The surface this binder covers is a mostly helical patch, edged by loops, on a DUF1878 family protein from Halobacillus. The binder is a 93-residue minibinder. All structures and binding effects here are computed rather than measured, so experiments might tell a different story.

Target: MEREDSYKDLHFQVHLLLNVKEMKHYPFTQMVIKHGLTEAEYLETIRLFEELEHTYEQDQEDGLIDHSPLLIHFAGMLCYKMPVEATIMAMYEENIHPSLTDRLLKLIRI

Starting binder: MSLKEIVKELDEEEIELLVEDVKEVLKEIIKEKGLEELEKLFEKYAKKAKNPLRFIEGFILSFKAKYGNIEEEVLEKLKKNYRNSPFFAKLLR

Folding the sequences together gives this model.
């Protein structure tokens, strides 16, 4: 079976797409691809973002002003393949959960 | 010399030892400062962390956001409490 050759062809074809000009607008998606996240790791990462967004919304409704626990939660649960600060920047630039990512950026930039 | 620079000089086993030492130092600092809620969060996520080194780095960033830079205090405590560790003494000289 030529599965290895077909996989190498697909990998090459994906990397050609990463070099298309429009991909500069998708830095988080590029990071997922370049770091080789599996589908399971990707879905787990997306669920982490959703959980944090929900927590952030609840904390704001409760009047909480200290959001540093969100960054601790993010750093503790983020996929091992993904650097914490670079991931937050990539989320911001791709407009993923913009309210949450703006808060996380402010926490790492002060 | 920063923790990031120290880590670059270490192999995987040495990094694991350093990470455990840093965790103990962070616990001590948090307790000395009386930060009970932060202690609970640290214990929760330090145990769960998929990449303990990246967790420590993120934790230090989060601490800095609210309480200021802790990295010098961490390095001083590592130097003081673990000065006899062969790899650590070599790296911090």
């Amino acid at each position: 079976m030529e599965r290895e050759d077909s996989y190498k062809d697909l990998h090459f074809q994906v990397h050609l797409l990463l070099n298309v000009k429009e991909m500069k607008h998708y830095p988080f998606t590029q990071m997922v691809i370049k770091h080789g996240l599996t589908e399971a790791e990707y879905l787990e990462t997306i669920r982490l973002f959703e959980e944090l967004e929900h927590t952030y919304e609840q904390d704001q409704e409760d009047g909480l002003i200290d959001h540093s626990p969100l960054l601790i939660h993010f750093a503790g649960m983020l996929c091992y393949k993904m650097p914490v600060e670079a991931t937050i920047m990539a989320m911001y630039e791709e407009n993923i959960h913009p309210s949450l990512t703006d808060r996380l950026l402010k926490l790492i930039r002060i | 010399m920063s923790l990031k620079e120290i880590v670059k000089e270490l192999d995987e086993e040495e990094i694991e030892l350093l990470v455990e030492d840093v965790k103990e130092v962070l616990k001590e600092i948090i307790k000395e400062k009386g930060l009970e809620e932060l202690e609970k969060l640290f214990e929760k996520y330090a145990k769960k962390a998929k990449n303990p080194l990246r967790f420590i780095e993120g934790f230090i960033l989060s601490f800095k956001a609210k309480y200021g830079n802790i990295e010098e205090e961490v390095l001083e405590k590592l130097k003081k409490n673990y000065r006899n560790s062969p790899f650590f003494a070599k790296l911090l000289r």

At the outset, the binder's third helix lays L41 and Y45 against the target helix carrying I72, and its fourth helix adds F55, F59 and S62. The loop between them reaches target E44 and Y80. Each variant is compared with the incumbent, the best design so far. Swaps are always in the binder, and target residues are marked as such.

True or false: would K48R, A49M, R54K and K66R together cost the binder some of its binding?

Prediction: True, binding is lost, and no reliable complex emerges. In the incumbent, K48 touches target M77, loop residue A49 grazes target G76, R54 hydrogen-bonds to the backbone of target Y80, and K66 pairs with target D66. The swaps conserve charge but alter shape, and none can be blamed alone.

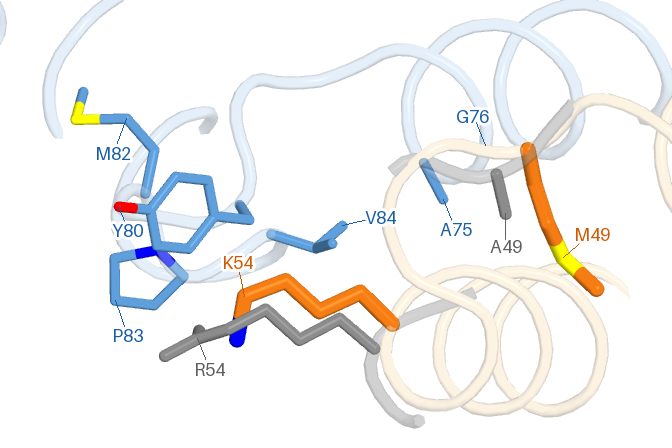
R54K and A49M near target G76, Y80 and P83, with old side chains gray, new ones orange and target residues blue. Only one of the repeated predictions is pictured each time, with dashes for its possible hydrogen bonds; only those that persist from model to model count as bonds in the text.

Does S62G leave the binder binding better or worse than the incumbent?

Prediction: Worse, with no dependable placement on the target. S62 hydrogen-bonds to the backbone of target S68 and rests against target L71 and I72. Glycine has no side chain to offer and may also loosen the fourth helix.

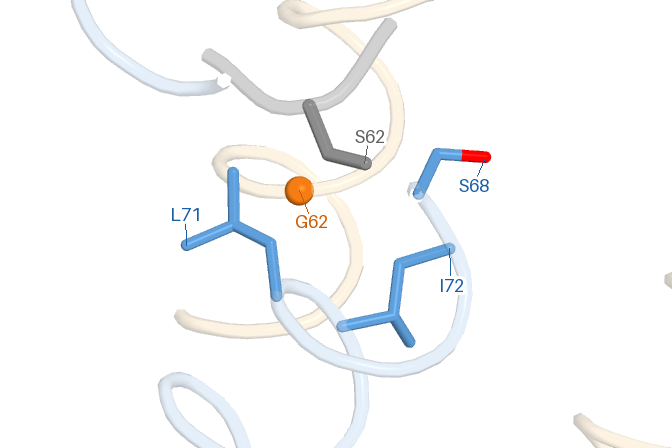
S62G beside target S68, L71 and I72.

What is the expected outcome of L41D, Y45W, L61P and A65D?

Prediction: Binding is likely impaired, and the docking becomes uncertain. L41 covers target P69 and I72, Y45 hydrogen-bonds to target H73, and L61 and A65 lie by target L107. Two charges on nonpolar surface, a larger ring and a proline within a helix are all plausible liabilities.

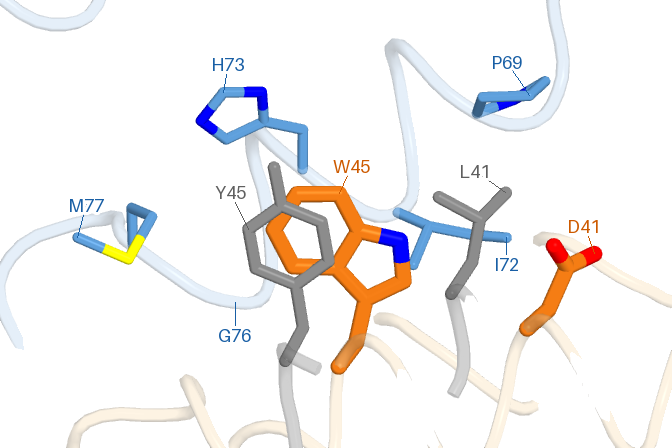
Y45W and L41D by target P69, I72 and H73.

Is the combination of E37D, L38K, L61A and L91I affinity-enhancing, affinity-reducing or neutral?

Prediction: Affinity-enhancing, so this becomes the incumbent. L38 only brushed target I72, whereas K38 hydrogen-bonds to target S68. A61 remains a marginal contact, position 91 has no steady partner, and D37 comes near the like charge of target D66. Elsewhere, K50 gains a backbone hydrogen bond with target G76, while Y45 loses its bond to target H73. The new bonds may outweigh the costs, but no swap earns individual credit.

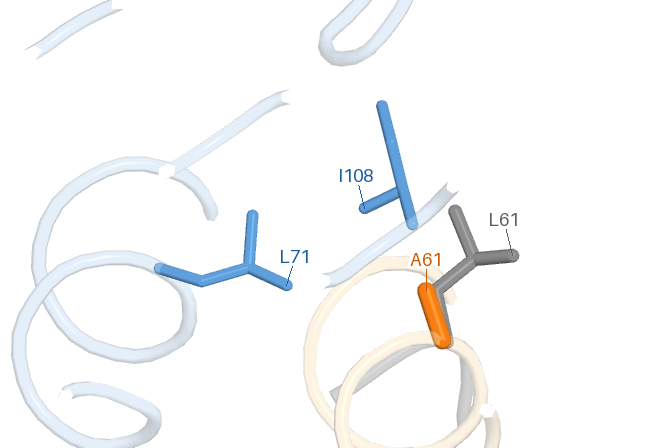
L61A near target L71 and I108.

Does K66S improve recognition of the target?

Prediction: No, recognition worsens. By now K66, on the fourth helix, has no steady contact with the target, and serine makes none either. The contacts do not explain this loss.

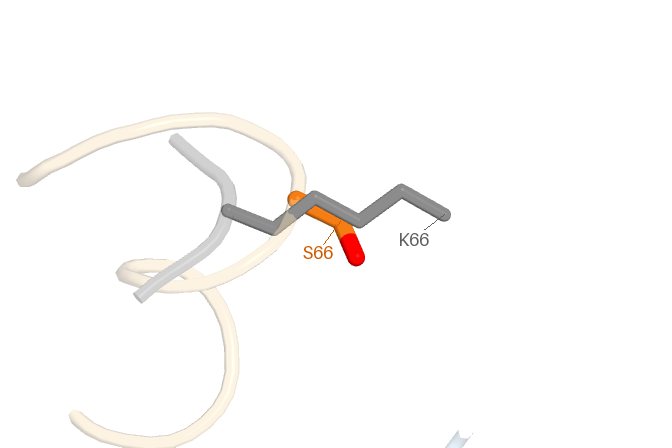
K66S, with no target residue close enough to be drawn.

True or false: would A61W weaken binding?

Prediction: False; it gains binding and becomes the incumbent. Alanine scarcely reached target L71 and L107, while tryptophan settles against target L71, V84 and I108. Its broad ring probably buries nonpolar surface beyond the reach of a methyl group. R54 also picks up packing against target Y80.

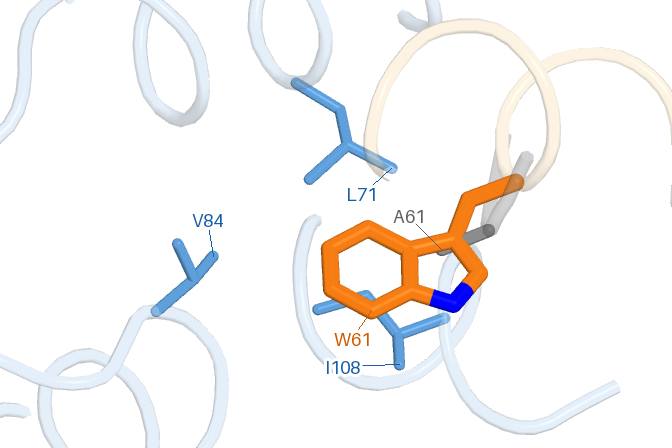
A61W with target L71, V84 and I108.

With W61 in place, does the S62G variant hold the target more or less tightly than the incumbent?

Prediction: Far less tightly, and the binder finds no convincing position. Here S62 nestles against target S68 and I72. Glycine has now fared poorly in two backgrounds, which suggests that this close fit, or the steadiness of the helix, matters.

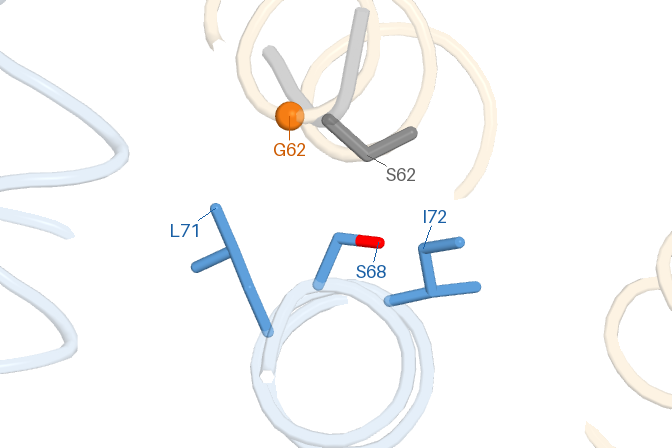
S62G by target S68, L71 and I72, with the variant laid onto the earlier design's pose.

What outcome is expected from F59L?

Prediction: Binding is likely much impaired. Leucine still meets target I72 from the fourth helix, as phenylalanine did, but L41 and Y45 lose their hold on that residue. New contacts, from F42 to target I72 and from K38 to target D66, do not compensate. The aromatic ring may keep the surrounding side chains properly seated.

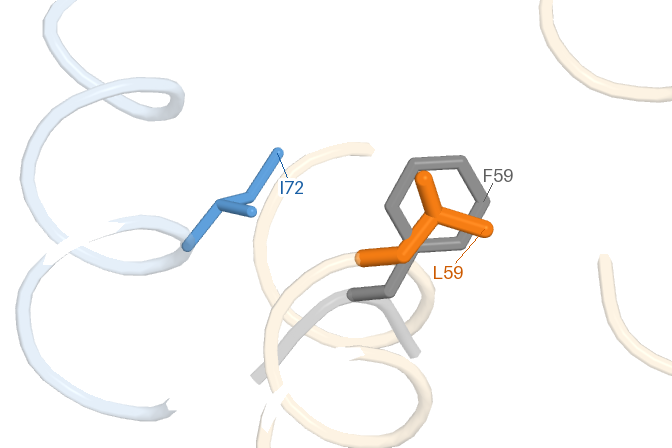
F59L against target I72.

How would you categorise the effect of K38R, Y45H, F55N and F59M on affinity?

Prediction: Strongly affinity-reducing, with no trustworthy complex. K38 lies lightly against target S68, while Y45, F55 and F59 all press on target I72. Making those three smaller or more polar probably dismantles its nonpolar cover, though their shares cannot be separated.

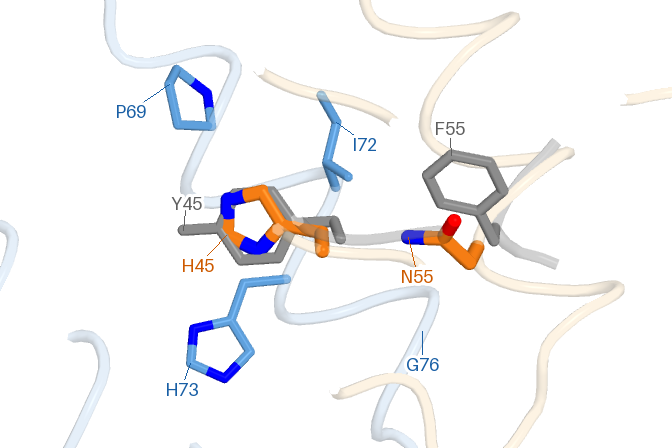
Y45H and F55N near target I72, H73 and G76.

Does A49L confer better recognition?

Prediction: No, recognition worsens sharply, and the binder's placement becomes unclear. A49 sits in the loop, directly against target G76. A glycine lets a partner approach the backbone closely, so there may be room for a methyl group and too little for leucine.

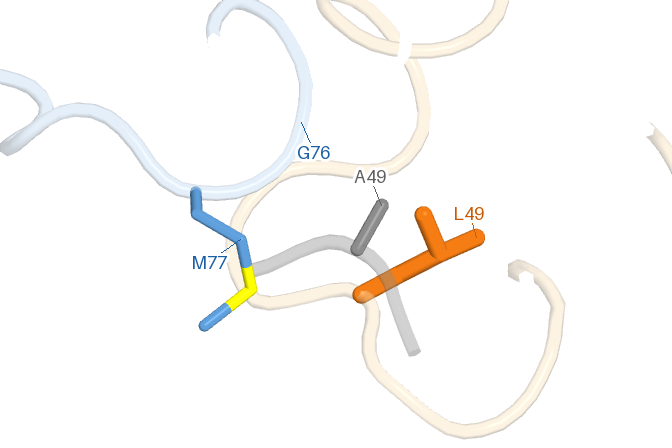
A49L beside target G76 and M77.

True or false: would K48L give up some binding?

Prediction: True, binding falls. Lysine and leucine alike only skim target M77 from the third helix, so the added hydrophobicity buys no extra packing. The contacts leave the decline unexplained.

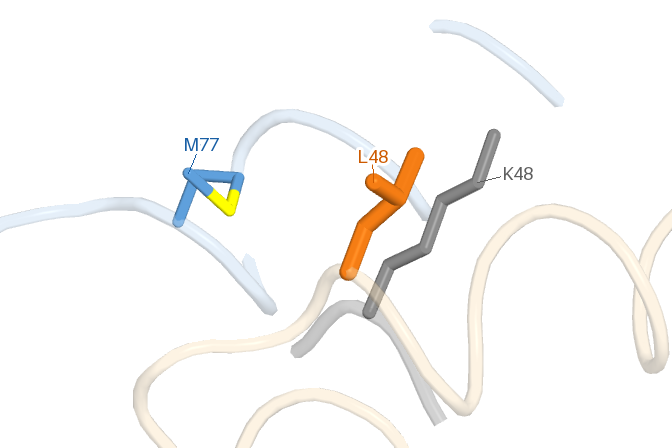
K48L next to target M77.

Does a variant with A49Y, R54E, W61F and A65D bind better or worse than the incumbent?

Prediction: Far worse, without a credible docked structure. In the incumbent, R54 hydrogen-bonds to the backbone of target C79, Y80 and M82, W61 covers its nonpolar patch, and A65 grazes target I110. Tyrosine at 49 could crowd target G76, as leucine may have, but this variant cannot single out a cause.

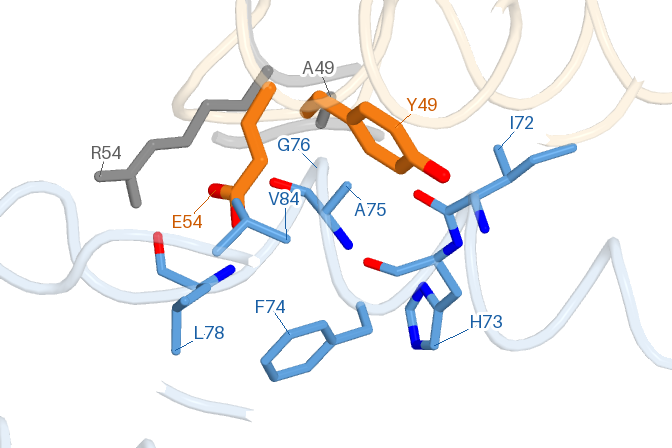
R54E and A49Y near target A75, G76 and V84, with the variant laid onto the earlier design's pose.

What is the expected effect of N51D, R54V, E57W and W61L?

Prediction: Binding is likely much impaired, and no arrangement stands out as reliable. Loop residue N51 shares a backbone hydrogen bond with target G76, R54 lies along target Y80 and V84, and E57 has no steady partner. Shrinking W61 may forfeit packing, but the other swaps could contribute too.

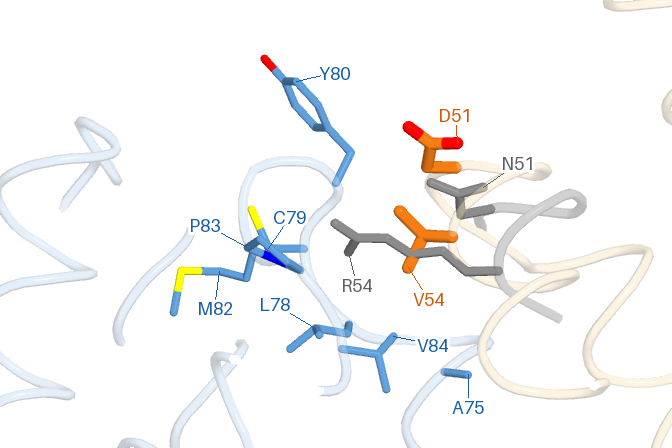
R54V and N51D near target C79, Y80 and V84.

Would you class L41F, Y45F, W61H and S62H as enhancing affinity, reducing it or neither?

Prediction: Strongly affinity-reducing, leaving the complex unresolved. L41, Y45 and S62 all adjoin target I72, so new rings at 41 and 62 may crowd it. The variant also removes the hydroxyl at 45 and puts a smaller, more polar ring at 61, so the cause stays open.

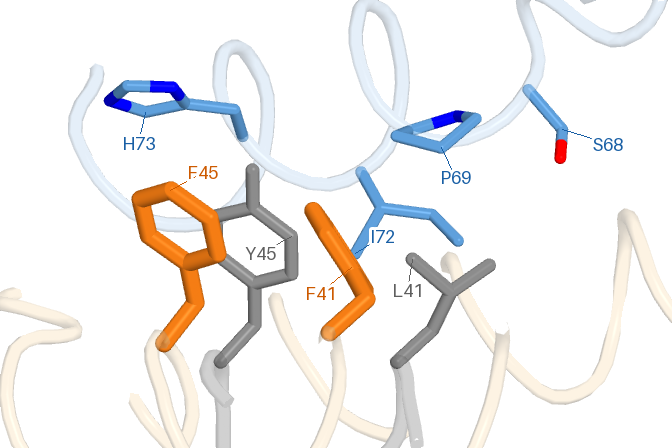
L41F and Y45F by target P69, I72 and H73.

Is recognition improved by Y45T?

Prediction: No, it worsens greatly, and the binder has no assured position. Tyrosine spans target P69, I72 and H73. Threonine retains a hydroxyl but is probably too short to cover that stretch, and its branched shape is less suited to a helix.

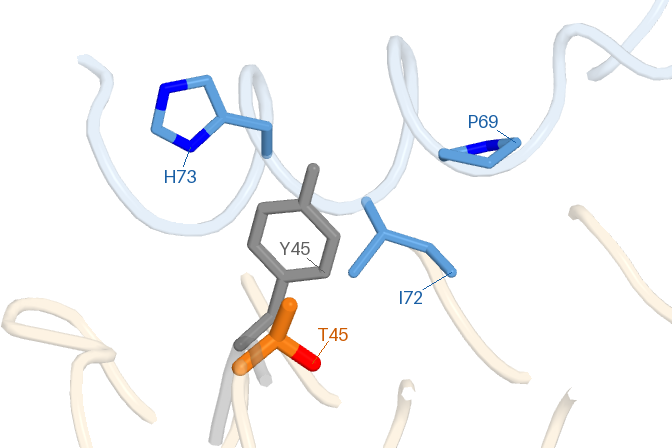
Y45T near target P69, I72 and H73, with the variant laid onto the earlier design's pose.

True or false: would K50Y, N51T, E57M and S62Q cost binding?

Prediction: True, much binding is lost, and the docking is unreliable. K50 forms a salt bridge with target E44 and leans on target M77, and both it and N51 make backbone bonds with target G76. E57 has no steady contact. Losing the charge pair or enlarging the snug S62 could each hurt.

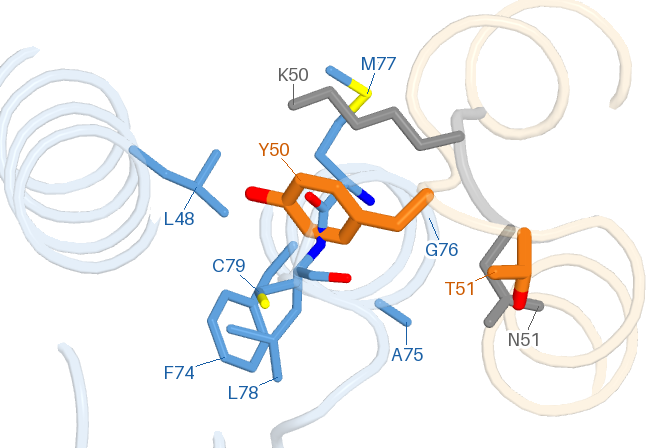
K50Y and N51T near target G76, M77 and L78, with the variant laid onto the earlier design's pose.

Does L41W leave the binder with a stronger or weaker grip on the target?

Prediction: Far weaker. Tryptophan touches target P69 and I72 just as leucine did, and K38 gains a salt bridge with target D66. However, Y45 comes off target I72 and W61 comes off target L71, suggesting that the bulky ring pushes the binder out of its close fit.

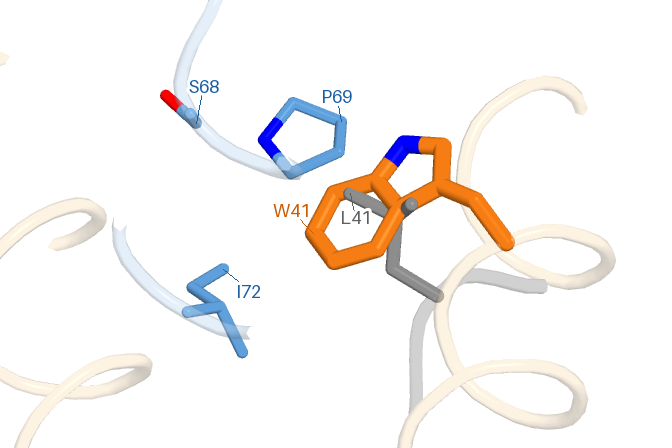
L41W beside target S68, P69 and I72.

What is the expected outcome of R54E alone?

Prediction: Binding is likely much improved, making this the incumbent. Arginine bonded to the backbone of target C79, Y80 and M82. Glutamate instead rests on target P83 and hydrogen-bonds to the backbone of target V84, presumably accepting from its amide. K50 now reaches target L78 and Y80, and Y45 regains target M77, although N51 loses its bond to target G76 and W61 leaves target L71. The shorter side chain may let the binder's loop settle closer. The earlier variant containing R54E therefore probably suffered from its accompanying swaps.

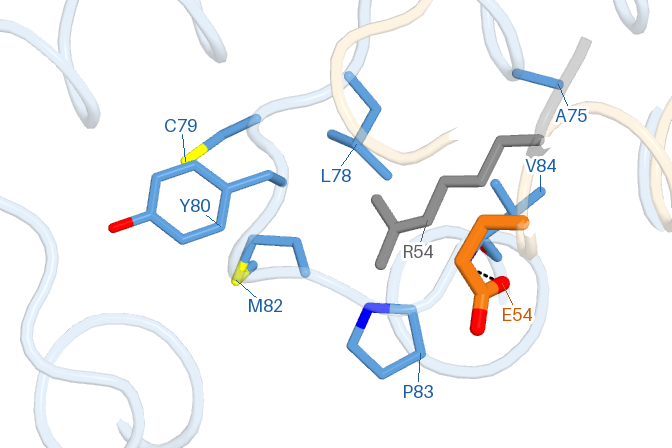
R54E near target Y80, P83 and V84.

This variant is the best overall, with predicted binding far better than the start and a confidently modelled interface. Relative to the starting binder, it carries E37D, L38K, R54E, L61W and L91I.

Final binder: MSLKEIVKELDEEEIELLVEDVKEVLKEIIKEKGLEDKEKLFEKYAKKAKNPLEFIEGFIWSFKAKYGNIEEEVLEKLKKNYRNSPFFAKILR

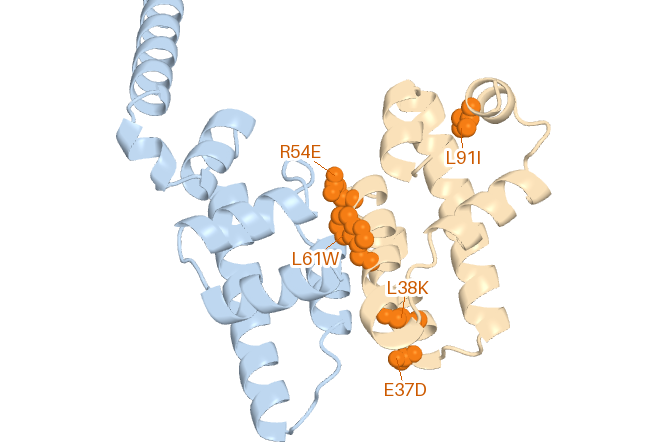
The whole final complex, with the target pale blue, the binder pale orange and side chains that differ from the start as orange spheres.

The predictions favor a fitted nonpolar cover around target I72, made from binder L41, Y45, F55 and F59 with a small serine at 62. Leucine suits 41, and aromatic rings suit 45 and 59. They also favor alanine at 49 against target G76, and tryptophan at 61, which in the final complex lies on target V84, E85 and I108.

At the polar rim, the predictions favor glutamate at 54, by the backbone of target V84. Binder K50 pairs with target E44, K38 bonds to target S68, and K64 bonds to the backbone of target I108 and I110, though none of these three is tested alone. The lysines at 48 and 66 appear worth keeping despite their sparse contacts.

The changes to avoid, by the same predictions, are added bulk at 41 or 49, smaller side chains at 45 or 59, and glycine at 62. Extra size appears useful where the target has nonpolar surface left to cover, and costly where the fit is already close.